Interviewer: What surface does this minibinder cover on its target, isoprenyl transferase?

Designer: A mostly helical patch, rich in charged side chains, with a short loop running through it.

Interviewer: The target sequence is: MAAEENSPSAGAQGRSAEAPPPLHVAVVMDGNGRWAKRRGLPRSLGHRAGVEALKRTVSAAPDLNIRWLTVFGFSTENWSRPAAEVAELMALPKRYFESDIARLEREGVRVRVIGRREGLSPELVKLVEDAQARTAHNDRFFLNIAFNYGGQADIADAARRFAEDVAAGRARPEELTEQLFASHLATADSPAPDVIIRPSGEQRLSNFLLWEAAYAELVFQDVLWPDYGAEHLKAALQVFAGRDRRYGAVVADDVLAAG

The starting binder is: MSTAWVRFRWGDRVFEIRFNAEYYRGARAYVEKNPKGRDVLVLAGRDERGRRVVDRFPDQSEDETFEDFLEELRRRGRLRRVA

Modelled complex:
Amino acid sequence: MAAEENSPSAGAQGRSAEAPPPLHVAVVMDGNGRWAKRRGLPRSLGHRAGVEALKRTVSAAPDLNIRWLTVFGFSTENWSRPAAEVAELMALPKRYFESDIARLEREGVRVRVIGRREGLSPELVKLVEDAQARTAHNDRFFLNIAFNYGGQADIADAARRFAEDVAAGRARPEELTEQLFASHLATADSPAPDVIIRPSGEQRLSNFLLWEAAYAELVFQDVLWPDYGAEHLKAALQVFAGRDRRYGAVVADDVLAAG
Amino acid sequence: MSTAWVRFRWGDRVFEIRFNAEYYRGARAYVEKNPKGRDVLVLAGRDERGRRVVDRFPDQSEDETFEDFLEELRRRGRLRRVA
């Protein structure tokens, strides 16, 4: 039997065929109310369907090369909604975690809930802190849930934390860089999002991840959040990939022309 | 928005659920078991564009029964018992 002696350089060529780097995807979970209203059903059923959509999206994400998923569940601006709706929204973390936290822990998911705890009931705060503690050792997949979150508030809080470091002698003002500032944000332990998705037809950030969005692609879809699933997530990533291909081609042409 | 009622059976009881008739044309409602063996209400029909719509309202947690779910619908005027 002849020895198989292949050139190392031929084998090395195949070795550089790389899985694309894992993605951070951020999603605004919008449209629960409209979904229910369209159906003539109570708003609470839209919220329940939205929790099911979250379960499907989390379950599908790893197979789509997503390692960080950030979802926007409740904004600092949502306090101005009718009191009955605020109460329904405040109950949603309990519905999700009671249903899924054991599975998330078992499957290697690290859960973080970003946002302010002020204004939340002690029961809800304990629920959130318990979910984070149970999953803190996991590193296979990262789920960030933005709850009582505002991008402007997070930036202001980061600035305050740096100012406190200066006042304590742990830093000087001239040491501030974009990277150091970002290390104070609630999302500091995740990479910047590659894609920010907003379903339900609205085309705006609504105070979601304002700092972090600087280089993210924005993908807008018409599907309401309770109808969201793996196919919609895949479609959003295809739009993202298509933009990268066109942008890269234009950049390559520009570089060659300039050169 | 026009509304209508559709019947479904759960055990020996019969209920009607109120819905948007324009979104669930040819509406049907029924109860089935999900993969975990729990009762789930299904509301099916066709939307304004003729596309098939099938919506399942699964249990949210182990501490909420199907009866609790139906009672919430009743309290909000979307459900009534007819037998």
């Amino acid at each position: 039997m002849a020895a198989e002696e292949n050139s190392p350089s031929a084998g090395a060529q195949g070795r550089s065929a790389e899985a694309p780097p894992p993605l951070h995807v951020a999603v605004v979970m919008d449209g629960n109310g409209r979904w229910a209203k369209r159906r003539g059903l109570p708003r609470s059923l839209g919220h329940r369907a939205g929790v099911e959509a979250l379960k499907r999206t989390v379950s599908a994400a790893p197979d789509l090369n997503i390692r960080w998923l950030t979802v926007f569940g409740f904004s600092t601006e949502n306090w101005s909604r009718p009191a009955a709706e605020v109460a329904e929204l405040m109950a949603l973390p309990k519905r999700y975690f009671e249903s899924d936290i054991a599975r998330l822990e078992r499957e290697g998911v690290r859960v973080r809930v970003i946002g302010r705890r002020e204004g939340l009931s002690p029961e809800l705060v304990k629920l959130v802190e318990d979910a984070q503690a149970r999953t803190a050792h996991n590193d296979r997949f990262f789920l960030n849930i933005a709850f009582n979150y505002g991008g402007q508030a997070d930036i202001a809080d980061a600035a305050r934390r740096f100012a406190e470091d200066v006042a304590a002698g742990r830093a000087r003002p001239e040491e501030l860089t974009e990277q150091l500032f970002a290390s104070h944000l609630a999302t500091a332990d995740s990479p910047a999002p590659d894609v920010i998705i907003r379903p339900s037809g609205e085309q705006r950030l609504s105070n979601f991840l304002l700092w972090e969005a600087a280089y993210a692609e924005l993908v807008f879809q018409d599907v309401l959040w309770p109808d969201y699933g793996a196919e919609h997530l895949k479609a959003a990533l295809q739009v993202f990939a298509g933009r990268d291909r066109r942008y890269g081609a234009v950049v390559a042409d520009d570089v060659l022309a300039a050169g | 928005m026009s509304t209508a009622w559709v019947r479904f059976r759960w055990g020996d009881r019969v209920f009607e659920i109120r819905f948007n008739a324009e979104y669930y044309r040819g509406a049907r409602a029924y109860v089935e078991k999900n993969p975990k063996g729990r009762d789930v209400l299904v509301l099916a029909g066709r939307d304004e564009r003729g596309r098939r719509v099938v919506d399942r309202f699964p249990d949210q947690s182990e501490d909420e029964t199907f009866e609790d779910f139906l009672e919430e619908l009743r309290r909000r005027g979307r459900l009534r018992r007819v037998a």

How much of this is measured?

Designer: None of it. The structures are modelled, and the effects on binding are estimates that no experiment has tested.

Interviewer: The first swap is D55K, in the binder's fifth strand. Which way does predicted affinity move?

Designer: Downward. Neither version can be placed reliably on the target, so contacts offer no explanation. The start remains the working design.

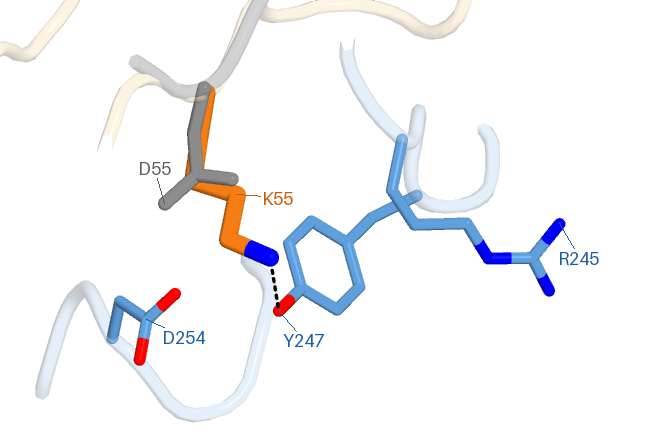
D55K, with the old binder laid onto the new pose, shows the old side chain in gray, the new in orange, and target R245, Y247 and D254 in blue. Throughout, dashed lines are the polar contacts of just the one model drawn; the text counts only contacts that most of the models share.

Interviewer: R76E changes the binder's first helix, where the arginine's contacts are likewise uncertain. Does it lose or gain affinity?

Designer: It gains predicted affinity, and the binder now has a credible pose. E76 rests against target P42, despite the like charge of target E88 nearby. An acid may suit this arginine-rich surface better than another arginine. R76E is kept.

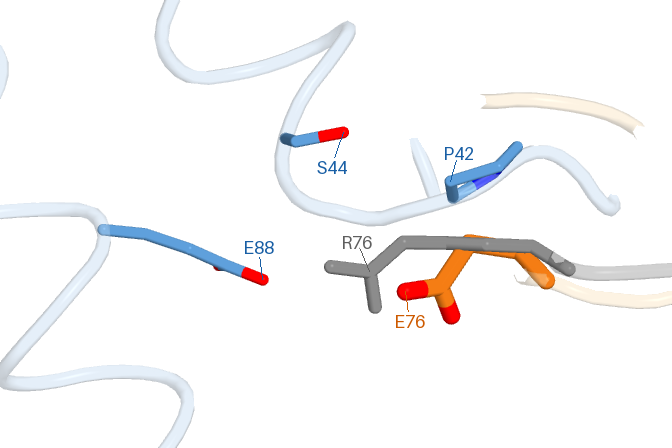
R76E is shown with target P42, S44 and E88.

Interviewer: Binder D47, in the fourth strand, has no lasting target contact. Does D47Y leave affinity intact?

Designer: No, predicted affinity drops. The tyrosine reaches target R38, but binder E64 loses its salt bridge to target R95, which may outweigh the new contact. D47 stays.

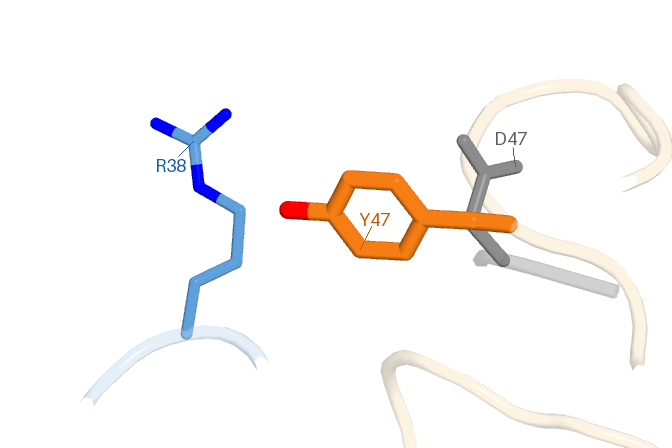
D47Y is shown with target R38.

Interviewer: Binder loop residue R78 hydrogen-bonds to the backbone of target G40 and leans on target P42. Would R78Y be a gain or a loss?

Designer: A predicted gain. The ring lies against target L41 and P42, probably a better match for those nonpolar side chains. Binder S61 and E76 also gain hydrogen bonds to target E52 and S44 respectively, though binder E62 nears the like-charged E52. R78Y joins the working design.

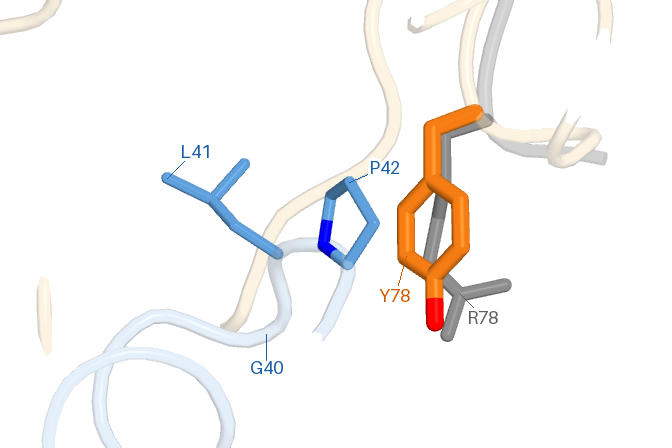
R78Y is shown with target G40, L41 and P42.

Interviewer: L73, in the binder's first helix, nestles against target P42 and L45. Were the binder to carry L73G, how would it fare?

Designer: Likely far worse than the working design. Glycine holds no contact there. Binder Y78 picks up target L45 but leaves L41, binder E76 comes off target P42, and binder E72 loses a hydrogen bond to target S44. The leucine probably supports this whole cluster, and glycine may also loosen the helix. L73 stays.

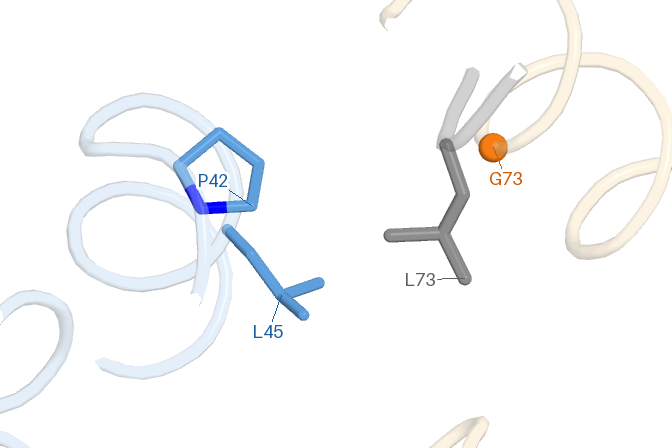
L73G is shown with target P42 and L45.

Interviewer: This round pairs Y24Q and P58V, both in binder loops. Y24 lies against target R39, while P58 grazes target R48. Is binding diminished?

Designer: Yes, predicted binding is greatly diminished, and the pose becomes uncertain. Neither swap can be blamed individually, and both are dropped.

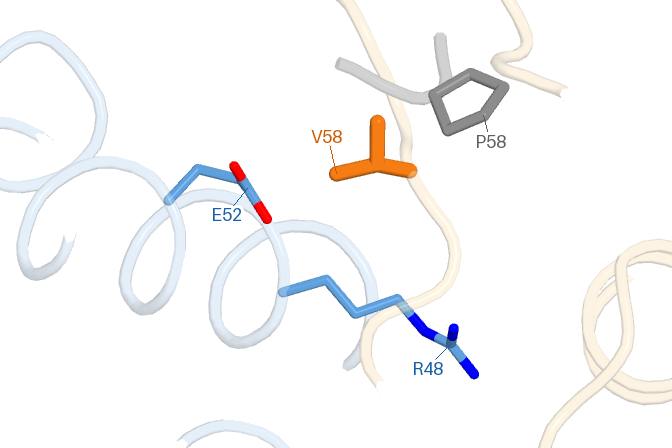
P58V is shown with target R48 and E52.

Interviewer: Y24R alone replaces that same ring beside target R39. Where does affinity go?

Designer: Sharply downward, in the prediction. The new arginine puts a positive charge next to R39. Repulsion probably compounds the loss of the ring, a loss shared with the previous round. Y24 stays.

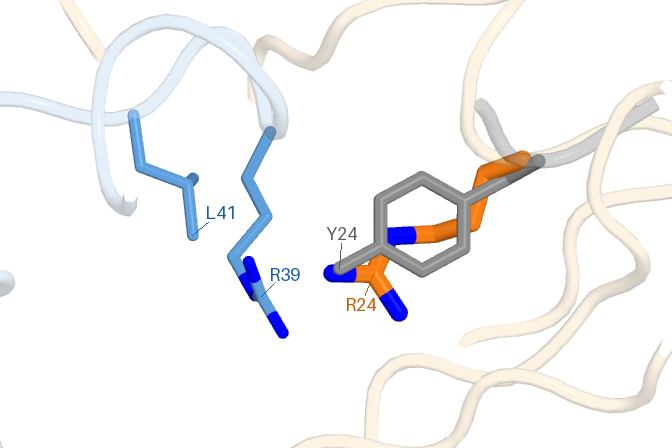
Y24R is shown with target R39 and L41.

Interviewer: Binder loop residue D63 only brushes target S99. Tell me whether D63P loses or gains affinity.

Designer: It is predicted to gain. Proline merely skims target R95, but binder D55 now meets target R39, and binder S61 gains a backbone hydrogen bond with target K55. The benefit may come indirectly, from a stiffer loop. D63P is carried forward.

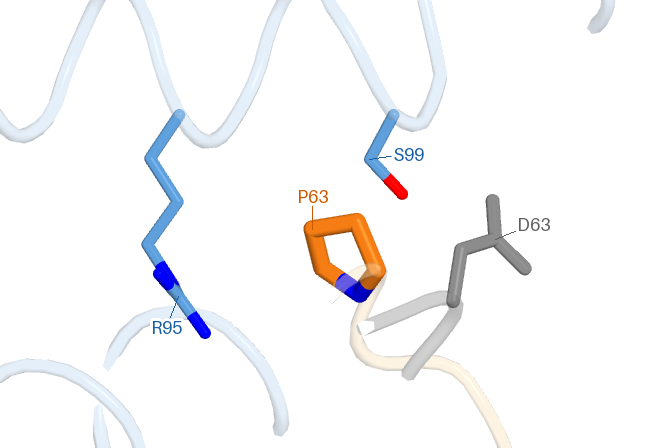
D63P is shown with target R95 and S99.

Interviewer: Binder Y78 now covers target G40, L41 and P42. Does affinity survive Y78L intact?

Designer: No, computed affinity falls. Leucine keeps target L41 and P42 but misses G40, and the hydrogen bonds from binder S61 to target K55 and binder E76 to target S44 disappear. Binder N20 reaches target R38 and binder E62 pairs with target R48, apparently without compensating. A flat ring may fit this loop better, and Y78 stays.

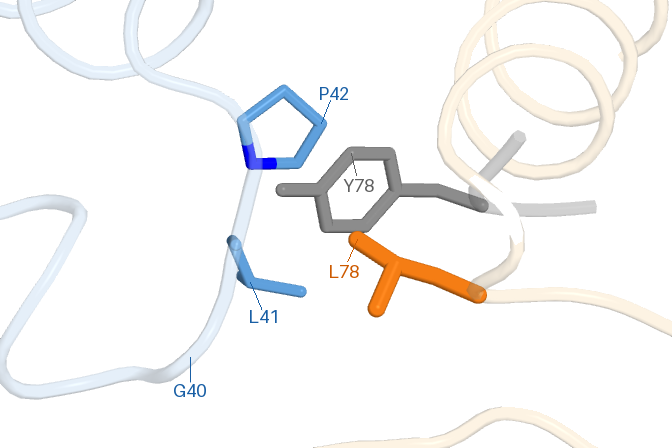
Y78L is shown with target G40, L41 and P42.

Interviewer: Next come D59E and Y78W together. Binder loop residue D59 presses against the like-charged target E52, and Y78 covers the target loop. Gain or loss?

Designer: Neither, by prediction. E59 remains against E52 and adds a salt bridge to target R56. W78 contacts target L41 and P42 and hydrogen-bonds to the G40 backbone. The swaps could each be neutral or could cancel, and neither is kept.

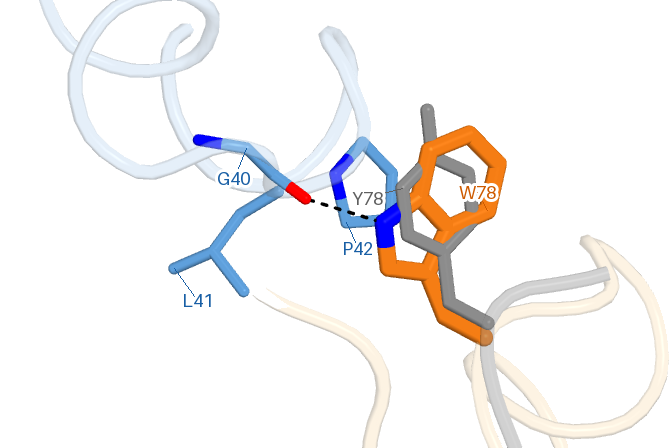
Y78W is shown with target G40, L41 and P42.

Interviewer: How would the binder fare with D59P, which removes that acid beside target E52?

Designer: Likely on par with the working design. Proline touches E52 without the charge clash, and binder E62 leaves E52 for a salt bridge with target R48. Binder S61 loses its backbone hydrogen bond with target K55, perhaps offsetting the relief. The working design is unchanged.

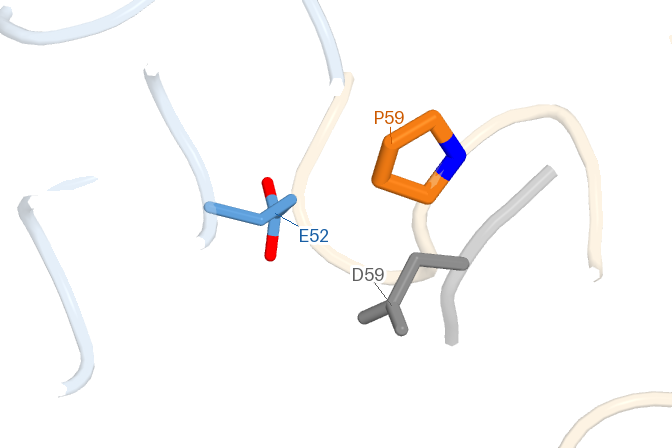
D59P is shown with target E52.

Interviewer: Y78F takes the hydroxyl off the binder's ring over target G40, L41 and P42. Is binding diminished?

Designer: No, modelled binding is essentially undiminished. Phenylalanine covers the same residues, suggesting that the ring matters more than the hydroxyl. The working design keeps Y78.

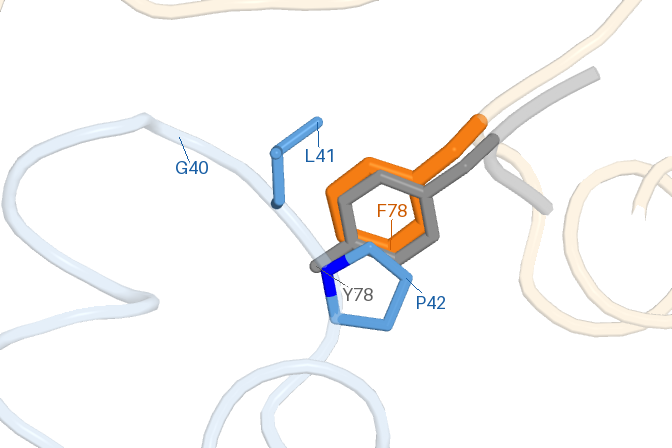
Y78F is shown with target G40, L41 and P42.

Interviewer: Now D59P comes with P63D, restoring the original aspartate. Binder D59 sits against target E52, and binder P63 skims target R95. Which direction does affinity take?

Designer: Upward, as predicted against the working design. P59 only grazes E52, and D63 has no stable contact. Binder L43 gains target L41, and binder D55 gains target W35 while nearing the like-charged target D227. Binder F57 leaves L41, and binder S61 loses its hydrogen bonds to target E52 and K55. Since D59P is neutral alongside P63, the positions seem coupled, perhaps through the loop's shape. Both swaps are kept.

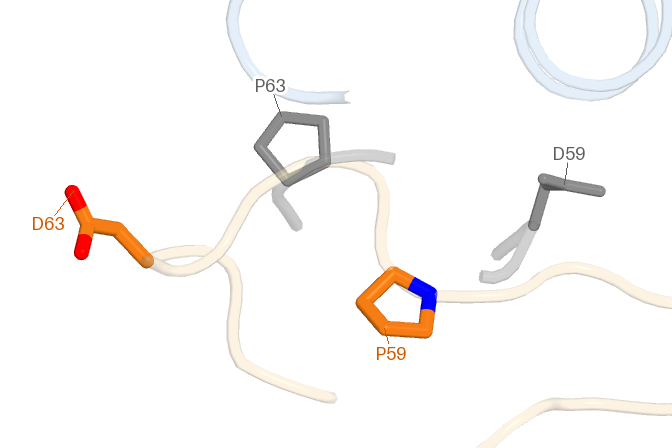
D59P and P63D are shown with the old binder laid onto the new pose and no target residue close enough to draw.

Interviewer: Binder S61, in that loop, rests on target E98. Does S61K lose or gain affinity?

Designer: Neither gain nor loss is expected. Lysine keeps the contact and adds a salt bridge to E98, but such pairs often earn little when water competes, which may apply here. S61 stays.

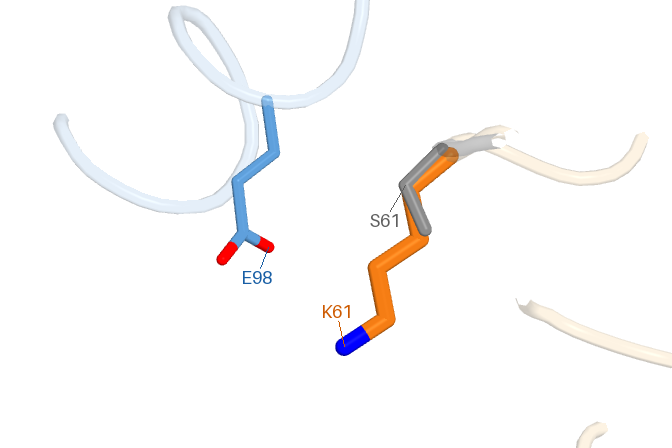
S61K is shown with target E98.

Interviewer: Binder F19, in the second strand, lightly touches target R39, G40 and L41. Binder E72, in the first helix, forms salt bridges with target R48 and R95. Do F19I and E72D together leave affinity intact?

Designer: Yes, predicted affinity is about intact. I19 keeps the light contacts, while the shorter D72 loses its bridges. A new backbone hydrogen bond between binder P58 and target R48 may compensate, though the swaps' effects cannot be separated. Neither is kept.

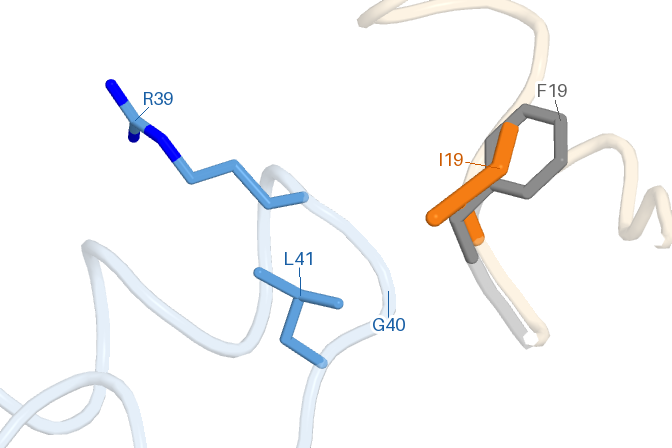
F19I is shown with target R39, G40 and L41.

Interviewer: Which design ranks best overall?

Designer: The one carrying D59P, R76E and R78Y. It is predicted to bind far better than the start, with a confidently modelled interface. Its sequence is: MSTAWVRFRWGDRVFEIRFNAEYYRGARAYVEKNPKGRDVLVLAGRDERGRRVVDRFPPQSEDETFEDFLEELRREGYLRRVA

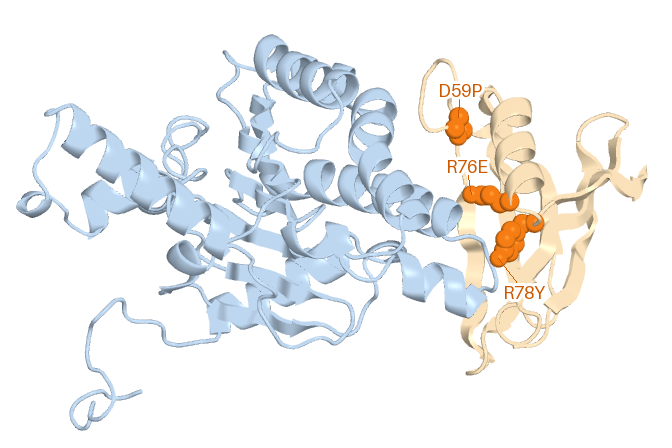
The whole final complex shows the target in pale blue, the binder in pale orange, and side chains that differ from the start as orange spheres.

Interviewer: So what does this target want from a binder?

Designer: The predictions favor nonpolar cover for target L41, P42 and L45. On the binder, that means leucine at 73 and an aromatic ring at 78, with L43, F57 and F69 also in contact. They favor tyrosine at binder position 24, against target R39, and glutamate over arginine at binder position 76, beside target P42 and S44. Binder acids D55, E64 and E72 pair with target arginines, although an added salt bridge need not help. In the binder's loop, proline at 59 with aspartate at 63 ranks above proline at both.

They disfavor glycine at binder position 73, leucine or arginine at 78, tyrosine at 47, and positive charge at 24 or 55, both of which face target R39 in the final model.